The starting design is a 63-residue minibinder that lays its second helix across a largely helical surface of its target, a DUF6794 domain-containing protein from a Saprospiraceae bacterium. Every structure and outcome described here is computed, and none is measured.

Target sequence: MVRSTKYIILALIVSCCSYLNGQNLVSTQAEYDSLYAINIKLTKINDVYIPKDLEDAHRRILKLTPASSIKKFKMGEELSVCEKLHFGIGRWMIYNWNFYDGSRLSHFLKQKGLLHPDDMAQFILRTLHKHLNKKEIDEKEIVEYLADKRKKAMEKKRNR

Starting binder: MLKFKDEEEYQRYLAFKEEVKKAVKEYGEKGDFERLQVAVFWKSSDYDVTEEILDEVVKEVLG

Computed backbone of the complex, before any changes:
Amino acid sequence: MVRSTKYIILALIVSCCSYLNGQNLVSTQAEYDSLYAINIKLTKINDVYIPKDLEDAHRRILKLTPASSIKKFKMGEELSVCEKLHFGIGRWMIYNWNFYDGSRLSHFLKQKGLLHPDDMAQFILRTLHKHLNKKEIDEKEIVEYLADKRKKAMEKKRNR
Amino acid sequence: MLKFKDEEEYQRYLAFKEEVKKAVKEYGEKGDFERLQVAVFWKSSDYDVTEEILDEVVKEVLG
């Protein structure tokens, strides 16, 4: 049986390497498309359950997260707490739910206009925060906010 | 070797380490490795620890 220590250390190392190097195990677009077509049909990837849609993702997060962390999350200001958590649970979702290489969840989120894994994680966190606080969820508003933020970040990078 | 910016960062490191120990006892010893991972990542943000501190605490507690 693989020990919990090895899983945590491996997940952290793999996440850092994947982000920093941008490495991909596929060598061509055709290979990527073939892997993607397989991945979006799978209920599990690397022995991790993949939520099928947004409601399922929220249920999974709530099932897995300590109650004290959910309470702190709910009480925080939406934009600030979601941006802070991006580098915690956000990265865990991106890696474990296979947002770069494709999964049934990332495919579902692409249908909503979320093309970047970082925006997929933020969308899940923003909608969860609104749900826990009994607020109406305007998905289009959130998608447009994330797209505009990414556009502004790209403009800032070019003007350097 | 860890270096801390100030006393507040050191205290956050200590508090985070205790949370990781609790998560190991609560989830790891029961074989619930997914909950253990999720708890560690949530708590790392809750305590504003750097990735360097996260890596070190994981090594200290789980190594």

Binder V38, F41 and W42 form a hydrophobic center, with W42 nestled among target T65, S69, I70, F73, L85 and I89. Polar contacts flank it. At one end, binder E34 makes a salt bridge with target R60. At the other, binder K43 and D46 hydrogen-bond to target S69, and binder D48 pairs with target K84. Each variant is made from the running best, initially this design, and compared with it.

## Variant 1: positions 45 and 46

S45V with D46L ranks far lower. In the starting design, binder S45 makes a backbone hydrogen bond to target K84, while binder D46 hydrogen-bonds to target S69 and K72. Both new side chains are nonpolar, but the model cannot place this variant reliably, so their contacts are unknown.

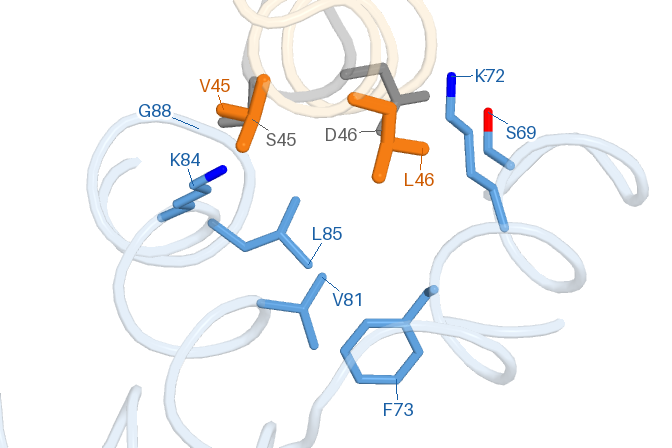
D46L and S45V near target S69, K72, K84 and L85, with old side chains gray, new ones orange and target residues blue. These views use one predicted model apiece and draw its polar contacts as dashes; the discussion ignores those that don't recur across predictions.

## Variant 2: positions 37 and 45

Q37E with S45V ranks about level with the start, which stays the running best. Binder E37 keeps the glutamine's hydrogen bond to target W92 and reaches target Y7 and I8. Binder V45 loses the backbone bond to target K84 but rests against K84 and L85. Valine can evidently be accommodated here, casting suspicion on D46L in the previous variant.

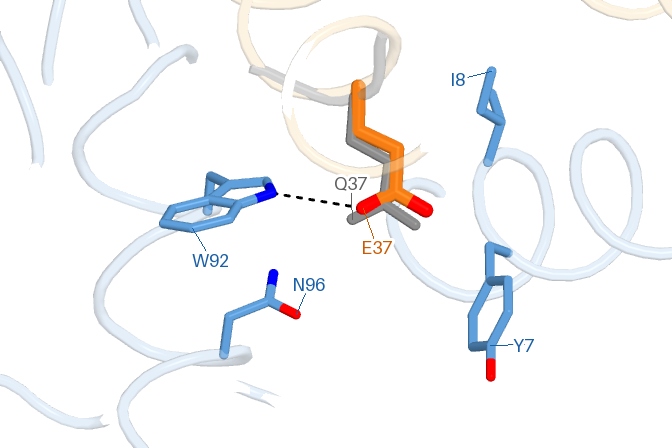
Q37E beside target Y7, I8, W92 and N96.

## Variant 3: positions 38, 48 and 62

The calculation strongly disfavors V38K, D48E and L62N together, and finds no dependable binding arrangement. Binder V38 had been surrounded by target L64, T65, I89 and W92, a poor setting for a charged lysine. That is the likeliest cause, although the variant also lengthens the acid facing target K84 and replaces a leucine grazing target T5.

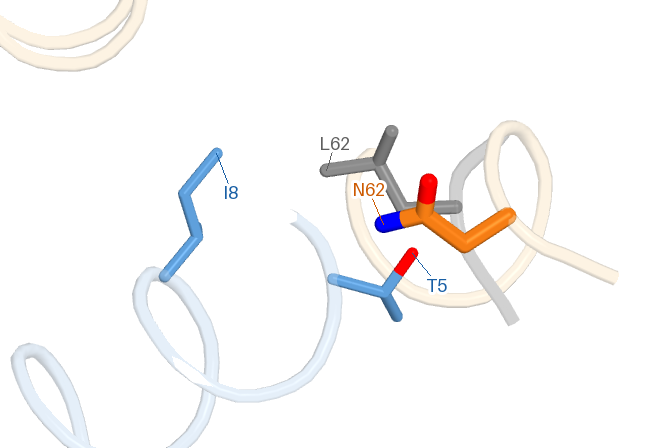
L62N near target T5 and I8, with the variant laid onto the earlier pose.

## Variant 4: positions 34, 45 and 55

With E34P, S45H and D55E, the binder is much less likely to bind, by the model. Its pose shifts, and binder P34 only brushes target L64, giving up the salt bridge to target R60. Proline may also disturb the helix. Binder H45 leans on target K84 and L85 without the former backbone bond, and position 55 stays clear of the target.

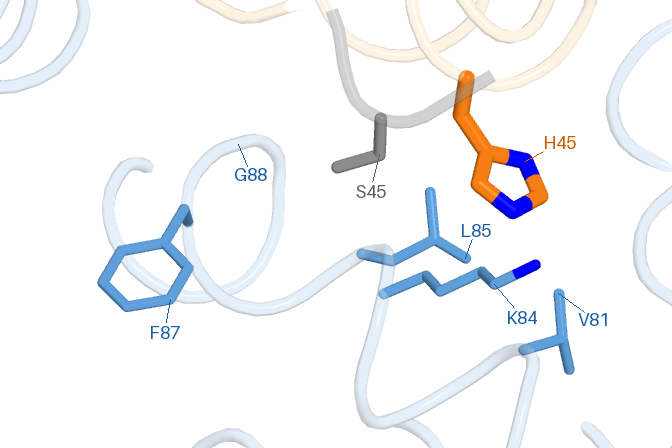
S45H among target V81, K84, L85 and F87.

## Variant 5: positions 34, 36 and 43

E34W, L36I and K43Y together rank far below the running best. Binder W34 meets target V48 in place of R60, L64 and W92. Binder Y43 trades hydrogen bonds to target S68 and S69 for contact with target P66, while position 36 has no lasting contact. The aromatic rings seem poor compensation for the lost polar interactions.

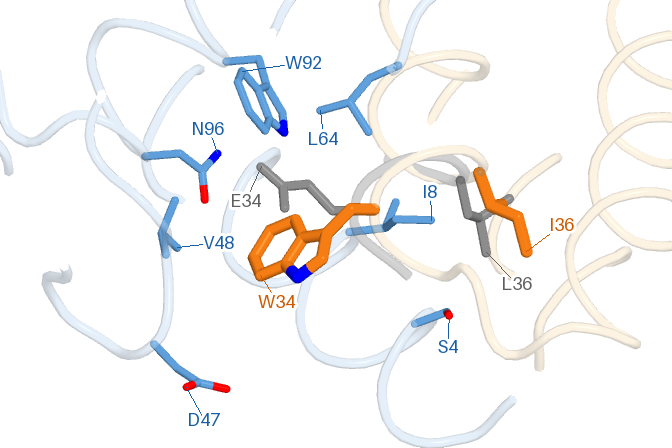
E34W and L36I with target I8, V48, L64 and W92.

## Variant 6: positions 33, 34 and 42

Combining F33Y, E34F and W42E is heavily disfavored by the calculation. No trustworthy complex emerges. Binder W42 had filled the pocket lined by target I70, F73, L85 and I89, where a smaller, charged glutamate should fit badly. Position 34 also loses its charge, so the tryptophan's share cannot be separated out.

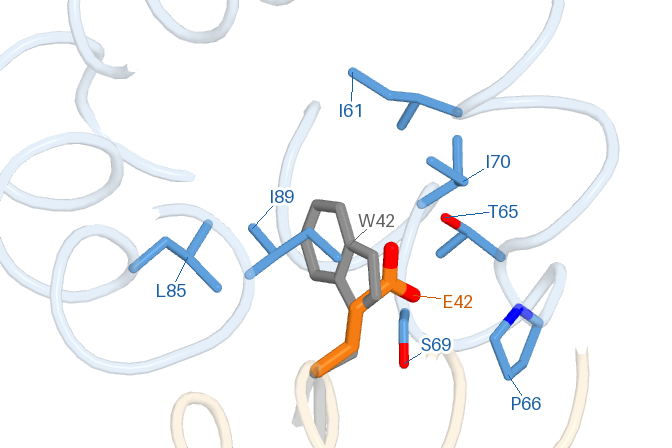
W42E near target T65, I70, L85 and I89, with the variant laid onto the earlier pose.

## Variant 7: positions 44 and 45

The pair S44P and S45V ranks lower than the start. Binder P44 meets target F87, where serine had only skimmed G88, and binder V45 lies against target V81 and L85. Binder F41 gains a backbone hydrogen bond with target I89, but the bonds from binder 45 to target K84 and binder K43 to target S68 disappear. In this background, the exchange apparently does not pay.

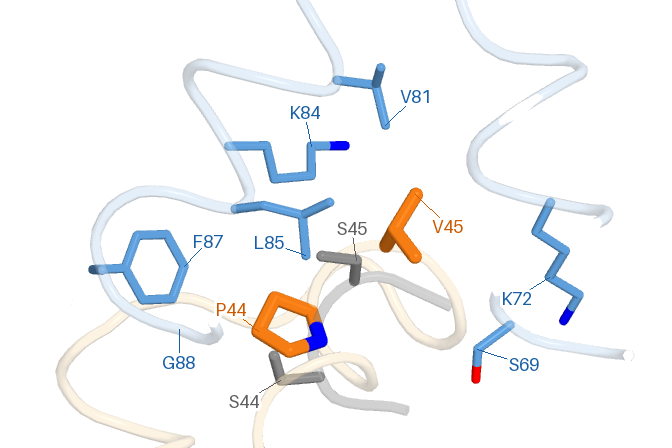
S45V and S44P near target V81, K84, L85 and F87, with the old binder laid onto the new pose.

## Variant 8: positions 33, 37 and 54

F33Y, Q37E and L54F are together favored by the calculation, and all are carried into a new running best. Binder E37 preserves the hydrogen bond to target W92, binder Y33 loses the contact with target Y7, and binder F54 makes no persistent contact. These contacts do not explain the gain.

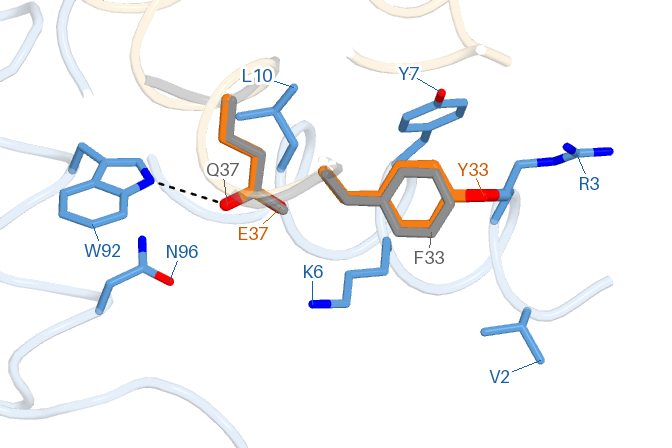
Q37E and F33Y with target K6, Y7, L10 and W92.

## Variant 9: positions 46 and 49

D46L with V49I makes binding far less likely, by the model. Binder L46 touches target S69, K72 and L85 but loses the aspartate's hydrogen bonds, while position 49 stays off the interface. An acid probably suits the neighborhood of the positively charged target K72 better than leucine does.

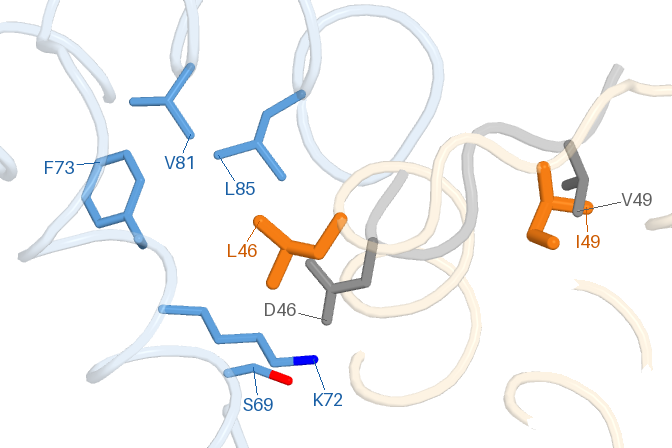
D46L and V49I with target S69, K72, F73 and L85.

## Variant 10: positions 44, 46 and 47

A variant carrying S44P, D46L and Y47F ranks much lower. The binder shifts, bringing its P44 to target K72, its L46 to target F87 and its F47 to target V81, K84 and L85. The aspartate's hydrogen bonds vanish, and binder V38 and W42 lose touch with target I89 and I70, respectively. The new packing may come at the center's expense.

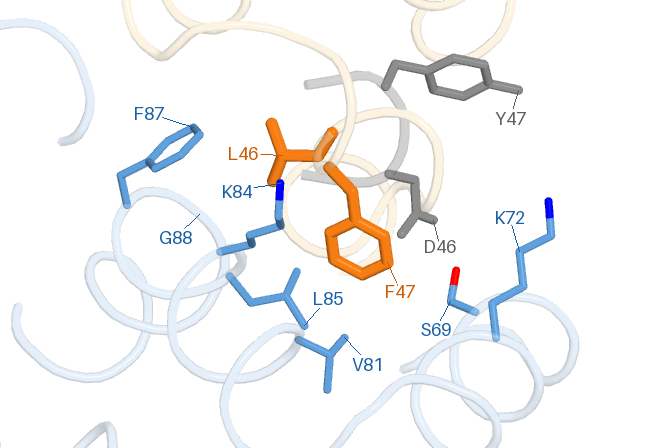
D46L and Y47F among target K72, V81, K84, L85 and F87.

## Variant 11: positions 45 and 47

The calculation disfavors S45V with Y47F. In the running best, binder S45 hydrogen-bonds to the backbone of target K84 and G88. Valine has no hydroxyl for this, and in a shifted pose it simply rests on target K84 and L85. Binder F47 finds no stable contact that might offset the loss.

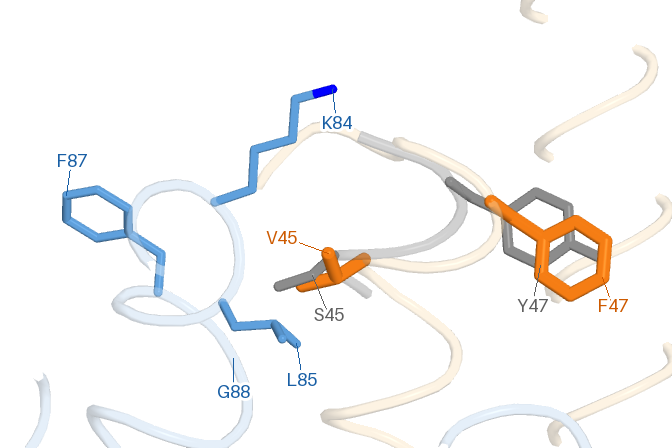
S45V and Y47F near target K84, L85, F87 and G88.

## Variant 12: positions 41, 44 and 46

F41Y, S44P and D46N together fall far down the ranking. As the pose moves, binder Y41 gains a backbone bond with target I89, binder P44, E51 and F54 reach target F87, and binder D55 pairs with target R91. However, binder N46 touches target K72 without the earlier hydrogen bonds. Losing the charge at 46 may outweigh the added contacts, though the other substitutions could contribute.

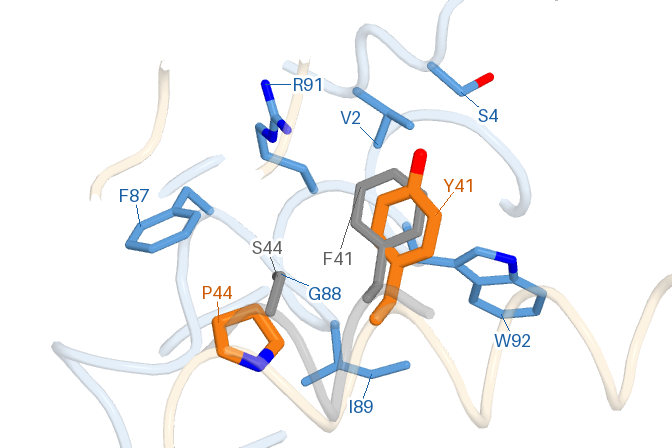
F41Y and S44P beside target F87, G88, I89 and W92.

## Variant 13: positions 46 and 47

D46L with Y47F is less likely to bind than the running best, by the model. The pose shifts, and binder L46 again replaces hydrogen bonds with nonpolar contact against target S69, K72 and L85. Binder F47 just grazes target K72. Leucine at 46 has now ranked lower with varied partners, suggesting a preference for aspartate.

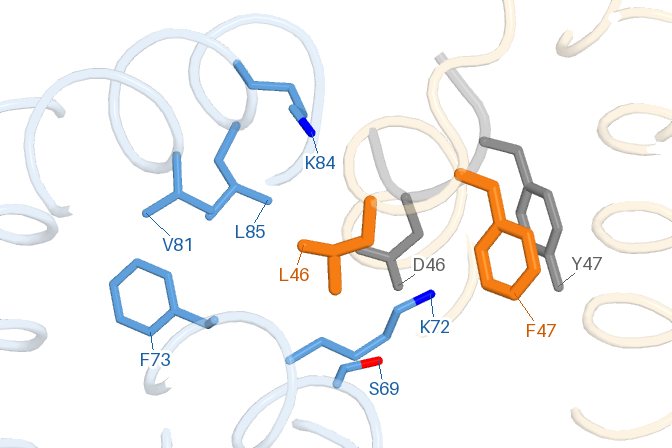
D46L and Y47F near target S69, K72, K84 and L85.

## Variant 14: positions 43 and 58

K43R with V58E ranks lower. Binder R43 keeps the positive charge but loses the hydrogen bond to target S68, only skimming target P66 and S69. Binder position 58 moves from target L10 to I8, placing an acid against a hydrophobic stretch, which may be the cost.

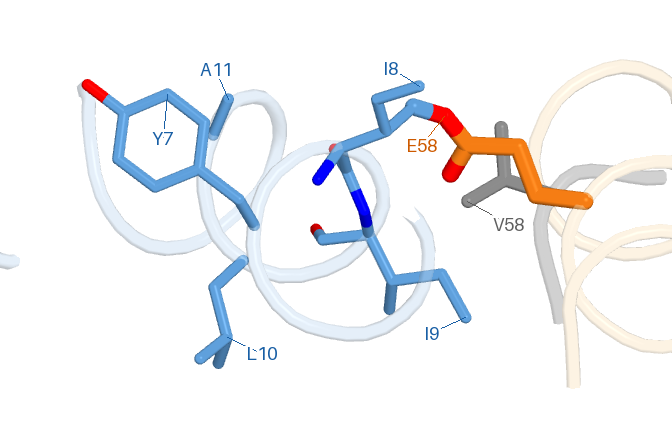
V58E alongside target Y7, I8, I9 and L10.

## Variant 15: positions 44 and 45

S44P with S45V, this time alongside Y33, E37 and F54, ranks higher and becomes the running best. The pose shifts so that binder V45 fits among target S69, K72, F73 and L85. Binder P44 lies against target L85 and F87 and makes a backbone hydrogen bond to target K84. Binder F41 gains a backbone bond with target I89, while binder K43 and D46 give up their hydrogen bonds.

The same pair ranks lower in variant 7, where valine sits by target V81 and L85. The substitutions from variant 8 apparently let it settle into a more enclosed site.

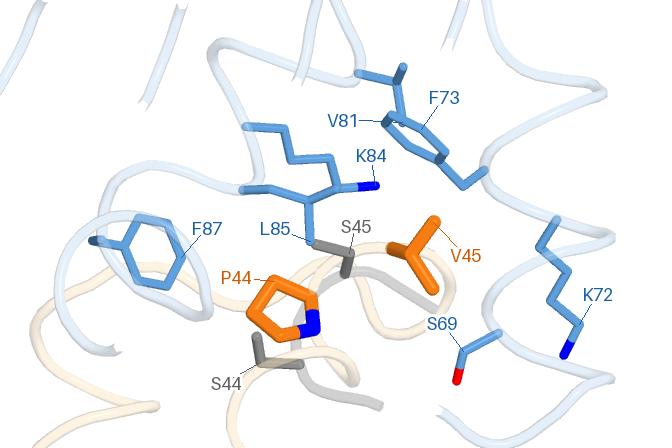
S45V and S44P among target K72, F73, K84, L85 and F87, with the old binder laid onto the new pose.

## Variant 16: positions 51 and 54

E51G with F54Y is strongly disfavored, and the model cannot settle on a pose. In the running best, binder E51 and F54 both lie against target F87, and E51 forms a salt bridge with target R91. Glycine removes that bridge and tends to loosen helices, while tyrosine adds a hydroxyl at a nonpolar contact. Either could be responsible.

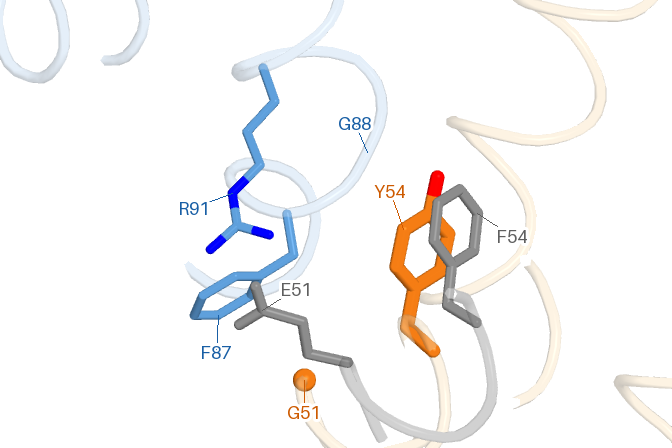
F54Y and E51G near target F87, G88 and R91.

## Variant 17: positions 43 and 47

With K43L and Y47F, the binder is more likely to bind, by the model, and both substitutions are kept. Binder position 43 has no regular target contact before or after, and position 47 still only brushes target K84. Peripheral contacts with target T5 and I9 drop away. The interface offers no clear explanation for the improvement.

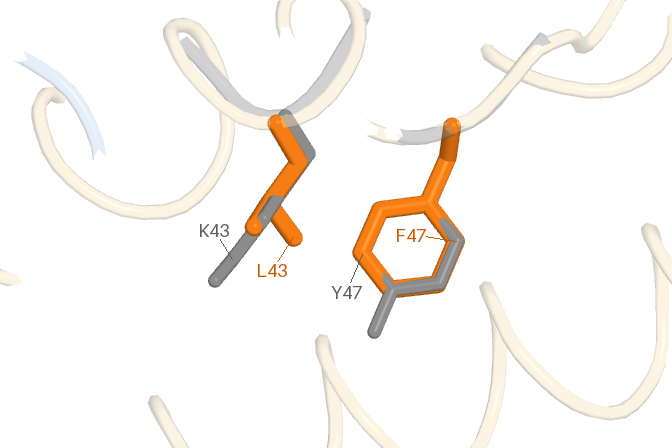
Y47F and K43L, with no target residue close enough to be drawn.

## What the predictions favor

Variant 17 is the best design overall and ranks far above the start, with a confidently predicted interface. It carries F33Y, Q37E, K43L, S44P, S45V, Y47F and L54F.

Final binder: MLKFKDEEEYQRYLAFKEEVKKAVKEYGEKGDYERLEVAVFWLPVDFDVTEEIFDEVVKEVLG

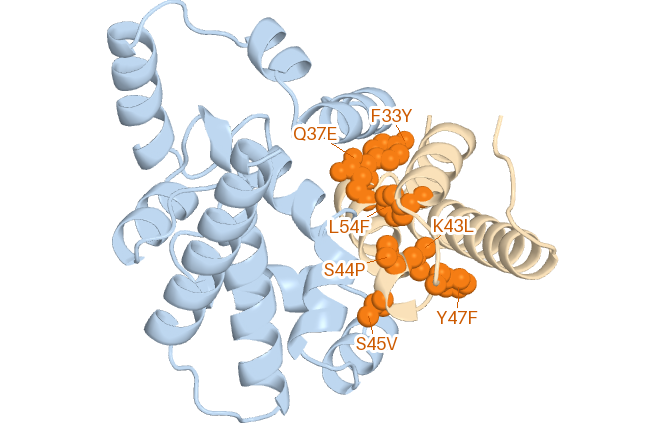
The final complex, with the target pale blue, the binder pale orange and side chains that differ from the start as orange spheres.

The predictions favor a hydrophobic center on the binder's second helix: valine at 38 against target L64 and W92, phenylalanine at 41 over target G88 and I89, and tryptophan at 42 in the pocket around target I70, F73 and L85. Binder P44 and V45 extend this surface, although they are favored only as a pair and with Y33, E37 and F54 present. Binder F54 adds an aromatic contact with target F87.

Around that center, the favored design sets acids against the target's basic residues: binder E34 with target R60, binder D46 with target K72, and binder E51 and D55 with target R91. Binder E37 accepts a hydrogen bond from target W92.

Because substitutions came in groups, individual effects remain inferences. The predictions argue against putting charge at binder 38 or 42, removing the acids at 34, 46 or 51, and assuming that a substitution behaves alike in every background.